An antibody Fv against a pYEATS domain

The starting design is an antibody Fv modelled against a pYEATS domain-containing protein from Flavobacteriaceae. Nothing here was measured: structures and outcomes alike are computed predictions.

Target sequence: MKATRFKINKGFENYNISQSYEYIGDDYWDWAVWIEAKKEDLEKIEFVTYNLHHTFINPVRVIKDRESKFKLETSGWGTFTIYAILTFTNNTIIQLEHELELEYPKKTLKSTKKK

Starting design: VH: QVQLVQSGAEVKKPGSSVKVSCKASGGTLNKHAVSWVRQAPGQGLEWMGRINFELDTANYAQKFQGRVTITADKSTSTAYMELSSLRSEDTAVYYCARNERVKIGMEYFTRMDVWGQGTAVTVSS VL: DIQMTQSPSSLSASVGDRVTITCRASQSNITDLSWYQQKPGKAPKLLIYAISNLQSGVPSRFSGSGSGTDFTLTITSLQPEDFATYYCQQSQGKSYTFGQGTKVEIK

Binder residues carry H: (heavy) or L: (light), numbered sequentially along each chain; target residues have no prefix. CDR-H3 lies across the site, with H:M106 among H53, F56 and F80, H:E107 paired with R61, and H:Y108 against Y28 and S75. CDR-H1 and CDR-H2 meet the I24–D26 stretch, while the light chain reaches R61, E22 and D30. Each trial mutates the incumbent, the best design so far, and is compared with it.

1. We begin with H:K31→H, H:L55→F, H:K103→W and H:E107→K. The original residues contact, respectively, D26; I24 and G25; Y28 and W77; and F56, I57, R61 and W77. As far as predicted binding goes, the set is severely detrimental. No reliable placement emerges. Putting a positive charge beside R61 is one plausible cause.

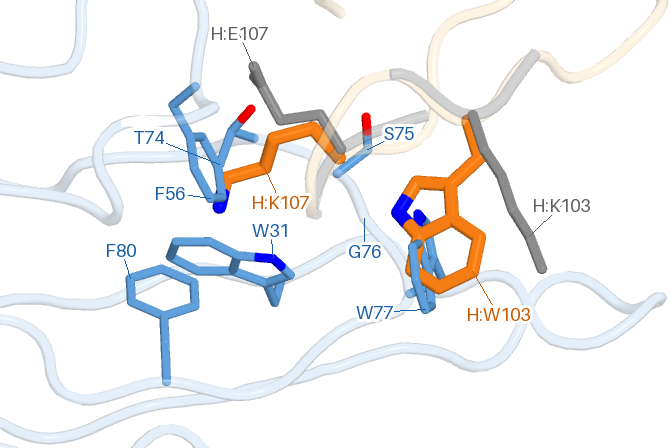
H:E107→K and H:K103→W overlaid on the starting pose near F56 and W77, with old side chains gray, new ones orange and target residues blue. Here and below, any dashes link polar atoms that lie close in one sampled model; the text follows the consensus of the predictions, so the two can differ.

2. H:R101→H replaces an arginine touching I24 and Y28, and H:E107→S removes the partner of R61. Swapping these in is expected to leave a weaker binder. Histidine keeps only Y28, serine only F56, and H:Y108 loses its hydrogen bond to D30. The shorter side chains probably cannot reach the old polar partners.

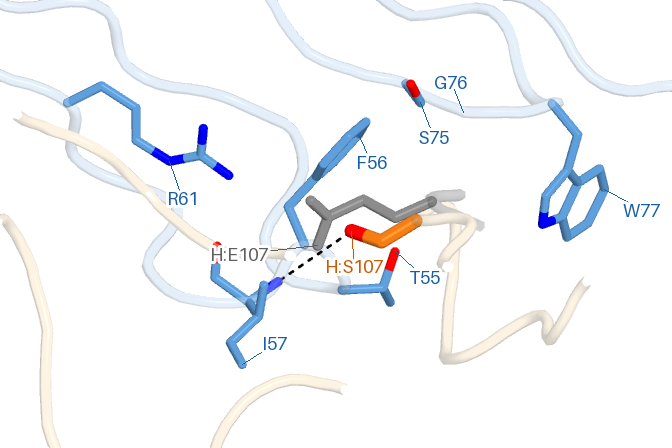
H:E107→S beside F56 and R61.

3. H:A33→F enlarges a CDR-H1 residue with no steady contact. H:Y108→L replaces a ring that touches I24, Y28, S75 and G76 and hydrogen-bonds to D30. The pair leaves a stronger predicted binder and becomes the incumbent. Phenylalanine grazes I24, while leucine keeps Y28 and S75 and bonds to the S75 backbone. The D30 bond thus seems dispensable, though the contacts do not explain the gain.

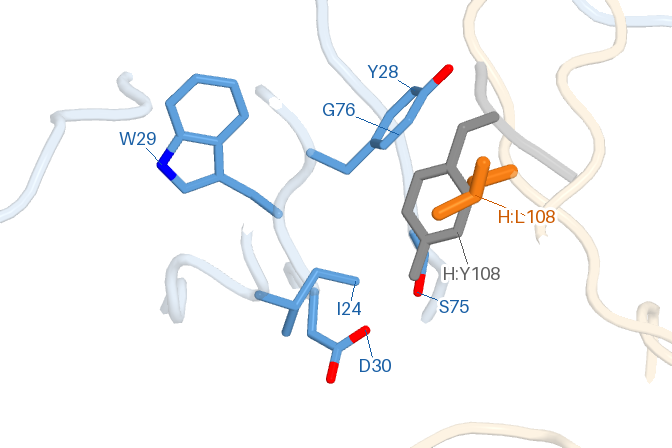
H:Y108→L with Y28, D30 and S75.

4. L:T31→W and L:Q92→R alter residues that only brush the target, the first at R61 and T74, the second at E73 and T74. In the model, they appear to boost binding, and both are carried forward. Tryptophan lies along E73–S75 and hydrogen-bonds to T74; arginine forms a salt bridge with E73. Added buried surface and complementary charge could each contribute.

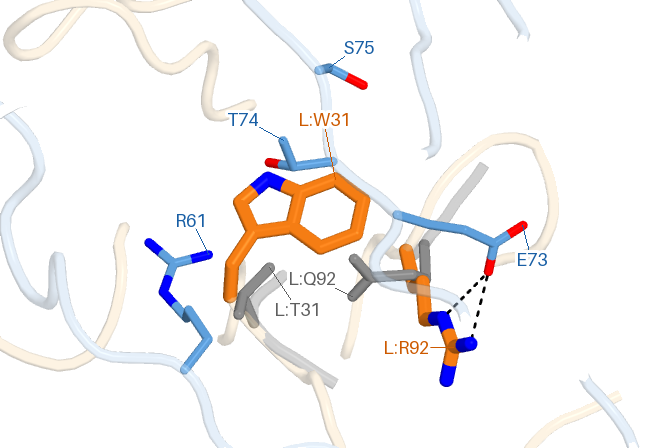
L:T31→W and L:Q92→R with E73, T74 and S75.

5. Next come H:E54→D, H:K103→R, H:G105→P and H:L108→H. The glutamate meets G25 and D26, the lysine Y28 and W77, the glycine backbone W77, and the leucine Y28 and S75. The computed outcome is a large loss of binding. Arginine and histidine add hydrogen bonds to Y28 and S75, but the G25 contact goes and H:I104 leaves I57. Proline may distort CDR-H3; the contacts alone do not explain so large a drop.

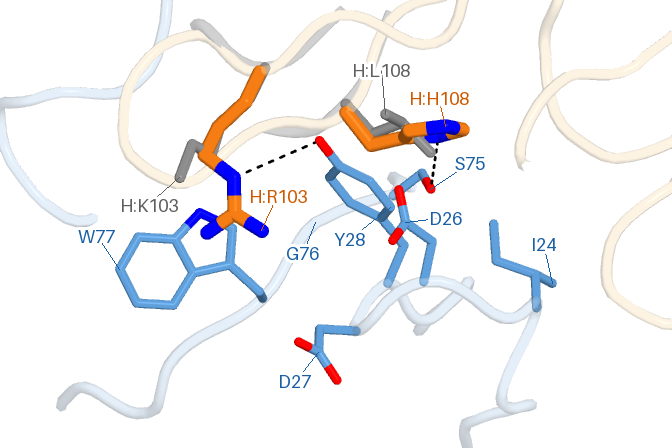
H:L108→H and H:K103→R near Y28, S75 and W77.

6. H:E54→Y, H:K103→F, H:I104→Y and H:E107→Y introduce aromatic rings. The old residues contact G25 and D26; Y28 and W77; I57; and F56, R61 and now T74. For predicted binding, this is strongly detrimental. The model cannot place the Fv with confidence, perhaps because of crowding or the missing R61 salt bridge.

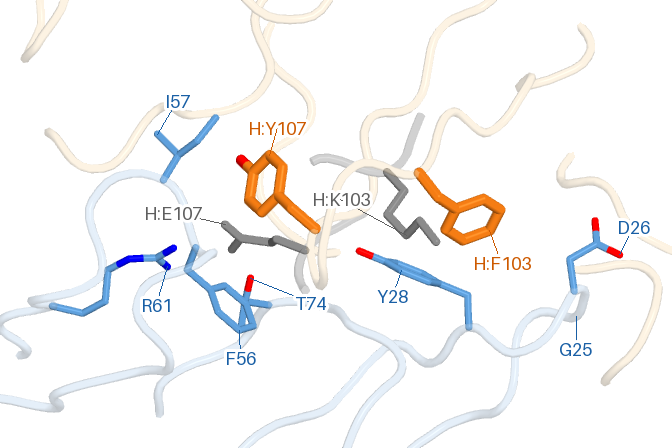
H:E107→Y and H:K103→F with Y28, F56 and R61.

7. H:E54→R reverses a charge lying near the acidic D26, and H:L55→I reshapes a contact with Y23–G25. H:K103→R and H:L108→F change the residues flanking Y28. Swapping them in is predicted to leave a much weaker binder. H:R54 does pair with D26, and phenylalanine reaches W77, but isoleucine only skims I24 and H:R103 loses Y28. An attractive new salt bridge does not guarantee a better design.

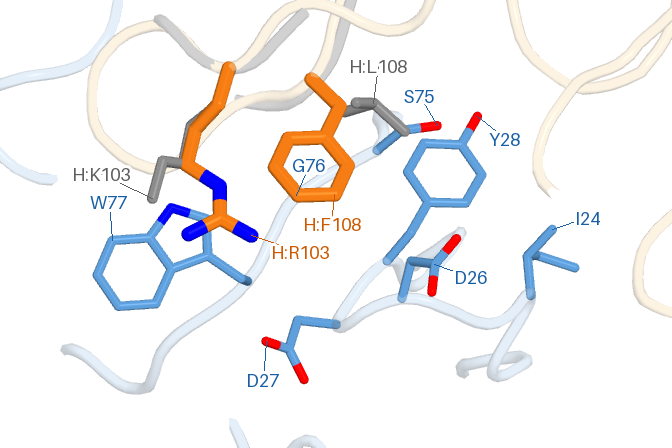
H:L108→F and H:K103→R near Y28, S75 and W77.

8. H:L55→I returns with H:L108→V, replacing the leucines against Y23–G25 and against Y28 and S75. The pair leaves an about equally good predicted binder, so the incumbent stays. Isoleucine contacts only I24; valine keeps leucine's partners and adds G76. Both sites seem to tolerate similar aliphatic groups, suggesting that trial 7's loss came mainly from its other mutations.

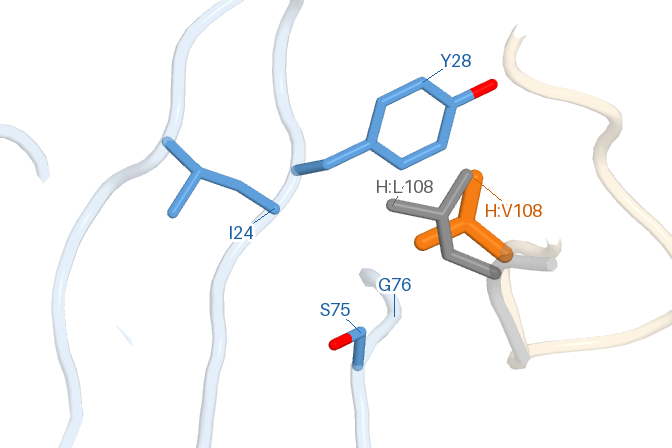
H:L108→V with Y28, S75 and G76.

9. H:R101→L removes hydrogen bonds to the I24 and G25 backbone, and H:E107→L the links to R61 and T74. H:L108→G strips the side chain beside Y28, while L:W31→F shrinks the ring along E73–S75. By prediction, these appear to compromise binding severely. No dependable pose remains, probably because several anchors vanish together.

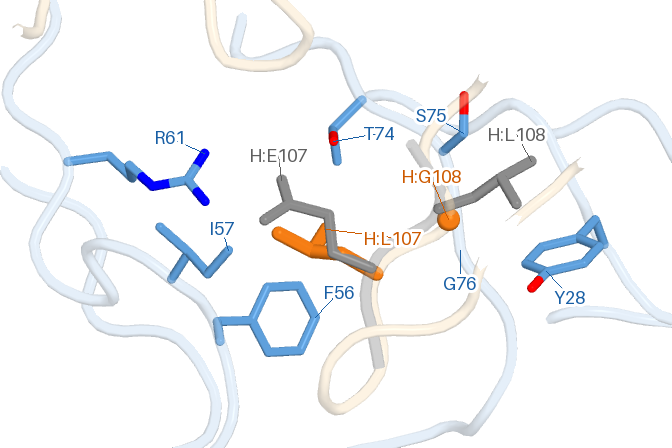
H:E107→L and H:L108→G with Y28, R61 and S75.

10. H:R101→S, H:K103→V, H:E107→F and L:W31→S revisit the residues that hold the I24–G25 backbone, Y28 and W77, R61, and E73–S75. The modelled outcome is a steep loss of binding. H:S101 has no steady contact, valine loses W77, and phenylalanine touches F56 and T74 without pairing with R61. L:S31 hydrogen-bonds to E73 and T74, and H:R50 gains a salt bridge with D30, but these apparently cannot compensate.

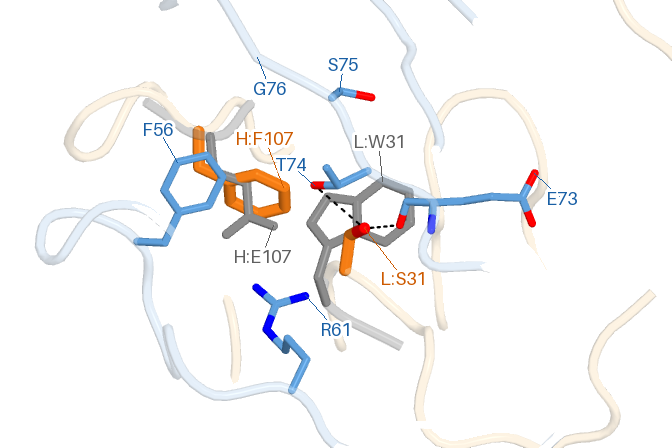
H:E107→F and L:W31→S near F56, R61 and T74.

11. H:T110→A changes a CDR-H3 residue without steady target contact, and L:K94→R replaces the salt-bridge partner of E22. As far as expected binding goes, the pair is detrimental. Arginine bridges both E22 and D30, while L:W31 slips off S75. The contacts give no clear explanation; the threonine might support the loop's shape.

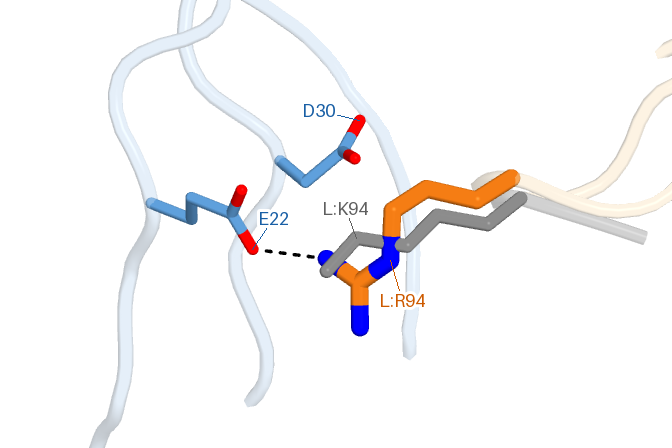
L:K94→R with E22 and D30.

12. H:K103→N shortens the side chain against Y28 and W77. L:N29→D puts a charge on a residue that touches I63 and hydrogen-bonds to the E73 backbone. Swapping these in leaves predicted binding about the same, and neither is kept here. Asparagine trades W77 for a hydrogen bond to Y28; aspartate keeps I63 but loses E73. Gains and losses may cancel.

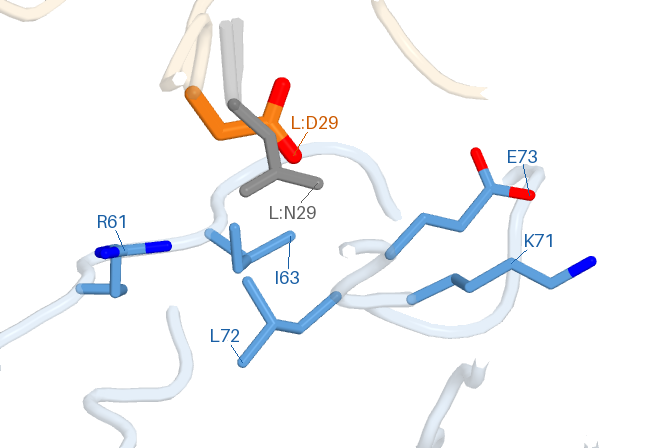
L:N29→D near I63 and E73.

13. H:E107→Y and L:N29→W place large rings where the incumbent contacts F56, R61 and T74, and I63 and E73. They leave a far weaker predicted binder, with no trustworthy placement. Every variant so far lacking H:E107 has fared worse, which implicates that position, although it never changes alone.

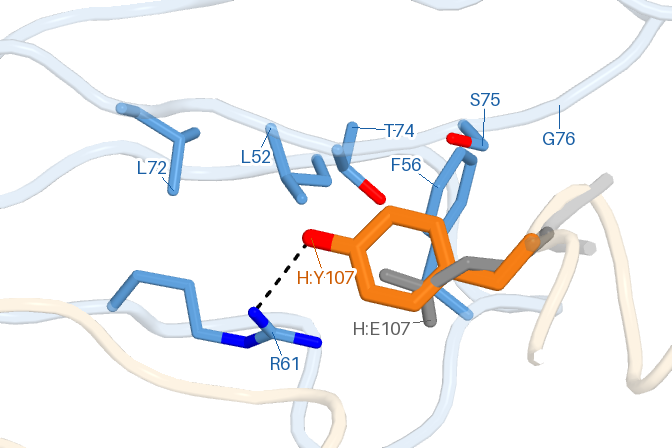
H:E107→Y with F56, R61 and T74.

14. H:F33→I and H:L55→T shrink residues beside I24. L:N29→D again alters the contact with I63 and E73, and L:G93→R adds a side chain where glycine grazes D30. In the computation, the set appears to compromise binding. Arginine pairs with E73, but the aspartate lies near that same negative charge. Both mutated heavy-chain residues lose steady contact and H:K31 leaves D26, so a loosened hold on I24–D26 is a likely cause.

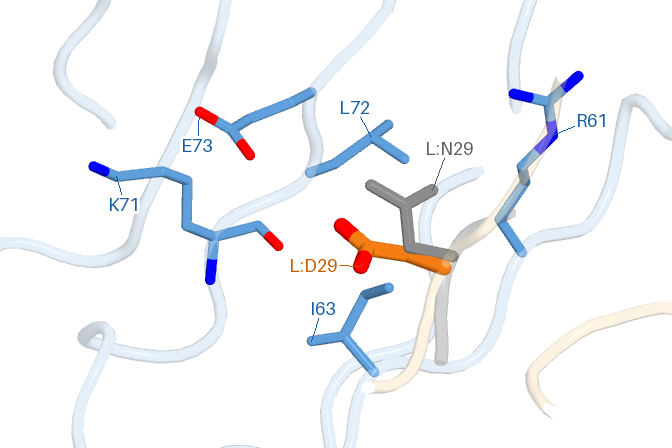
L:N29→D with I63, K71 and E73.

15. H:K103→N and L:N29→D, at the Y28/W77 and I63/E73 contacts, return with L:I51→L, which has no steady partner, and L:G93→M, near D30. The predicted outcome is a gain in binding, and all four enter the incumbent. The first two make the contacts seen in trial 12. Leucine brushes I57, methionine settles against D30, E73 and T74, and L:W31 shifts to N58 and R61. Since the first pair was neutral, the gain probably involves the other two, perhaps through methionine filling space that glycine left empty.

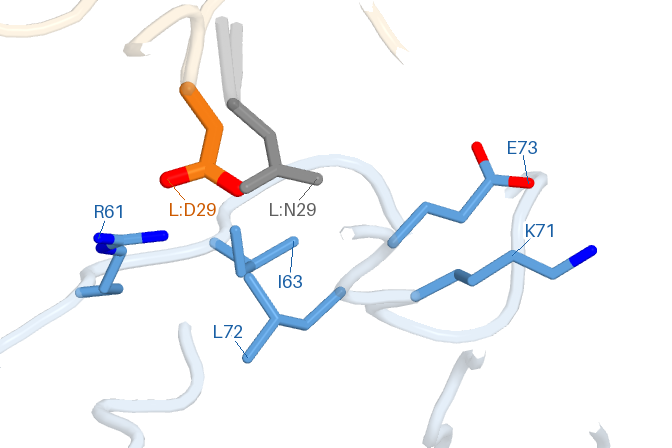
L:N29→D beside R61, I63 and E73.

16. H:R101→G, H:N103→L, H:E107→D and H:L108→R replace CDR-H3 residues bonded to I24, Y28, R61 and T74, and S75. For modelled binding, they are heavily detrimental. Aspartate retains R61 but loses T74, glycine loses I24, and leucine touches Y28 and W77 without a hydrogen bond. Arginine sits against I24, Y28 and S75, where its charge may fit poorly. Keeping the R61 salt bridge is evidently not enough.

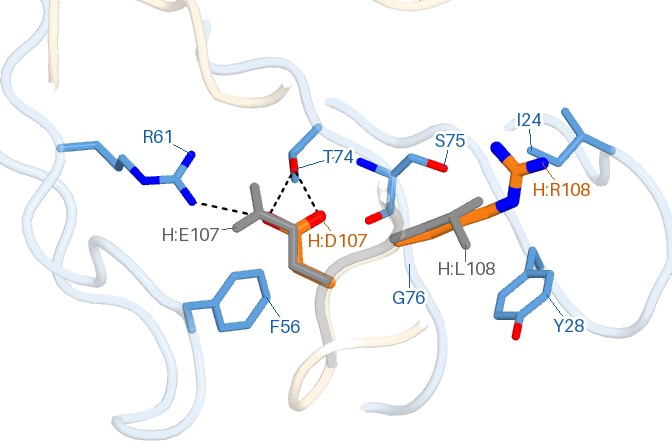
H:E107→D and H:L108→R with Y28, R61 and T74.

17. H:I104→K changes the residue resting against I57, and H:G105→S the glycine whose backbone bonds to W77. Swapping them in is expected to leave a much weaker binder. The W77 bond survives, but lysine only grazes I57, H:N103 leaves Y28, and H:M106 loses its bond to T55. The loop probably needs a nonpolar group at H:104, glycine's flexibility at H:105, or both.

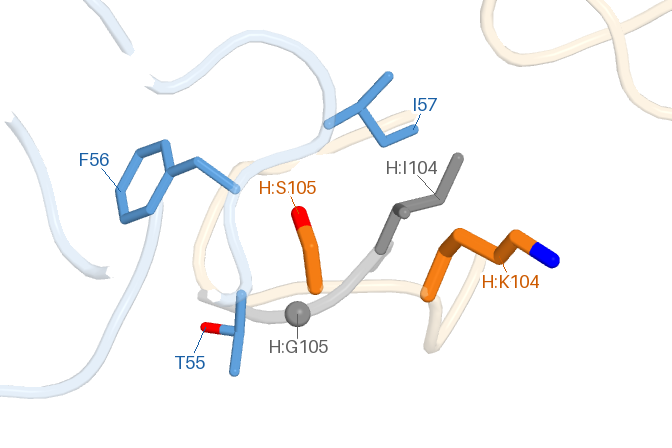
H:G105→S and H:I104→K near T55, F56 and I57.

The best design overall comes from trial 15. It carries H:A33→F, H:K103→N, H:Y108→L, L:N29→D, L:T31→W, L:I51→L, L:Q92→R and L:G93→M. It has a confidently modelled interface and is predicted to bind far better than the starting design.

Final design: VH: QVQLVQSGAEVKKPGSSVKVSCKASGGTLNKHFVSWVRQAPGQGLEWMGRINFELDTANYAQKFQGRVTITADKSTSTAYMELSSLRSEDTAVYYCARNERVNIGMELFTRMDVWGQGTAVTVSS VL: DIQMTQSPSSLSASVGDRVTITCRASQSDIWDLSWYQQKPGKAPKLLIYALSNLQSGVPSRFSGSGSGTDFTLTITSLQPEDFATYYCQQSRMKSYTFGQGTKVEIK

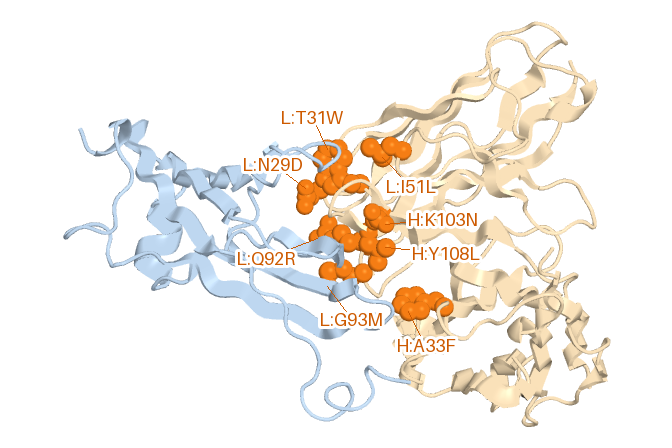
The final complex, target pale blue and binder pale orange, with side chains that differ from the start as orange spheres.

What does this target want? Most evidence comes from combined mutations, so individual assignments remain inferences. The predictions favor a largely preserved CDR-H3: arginine at H:101 for the I24 backbone, isoleucine at H:104 against I57, glycine at H:105 by W77, and glutamate at H:107 for R61 and T74. H:M106, never varied, fills the patch around H53, F56, W77 and F80. Leucine or valine suits H:108, and asparagine or lysine suits H:103, both beside Y28.

Around this core, the predictions favor nonpolar side chains at H:33 and H:55 near I24, tryptophan at L:31, methionine at L:93, and positive charges for the acidic rim, with L:R92 facing E73 and L:K94 facing E22. They argue against replacing H:E107, crowding CDR-H3 with aromatic rings, or giving up established contacts for an extra salt bridge.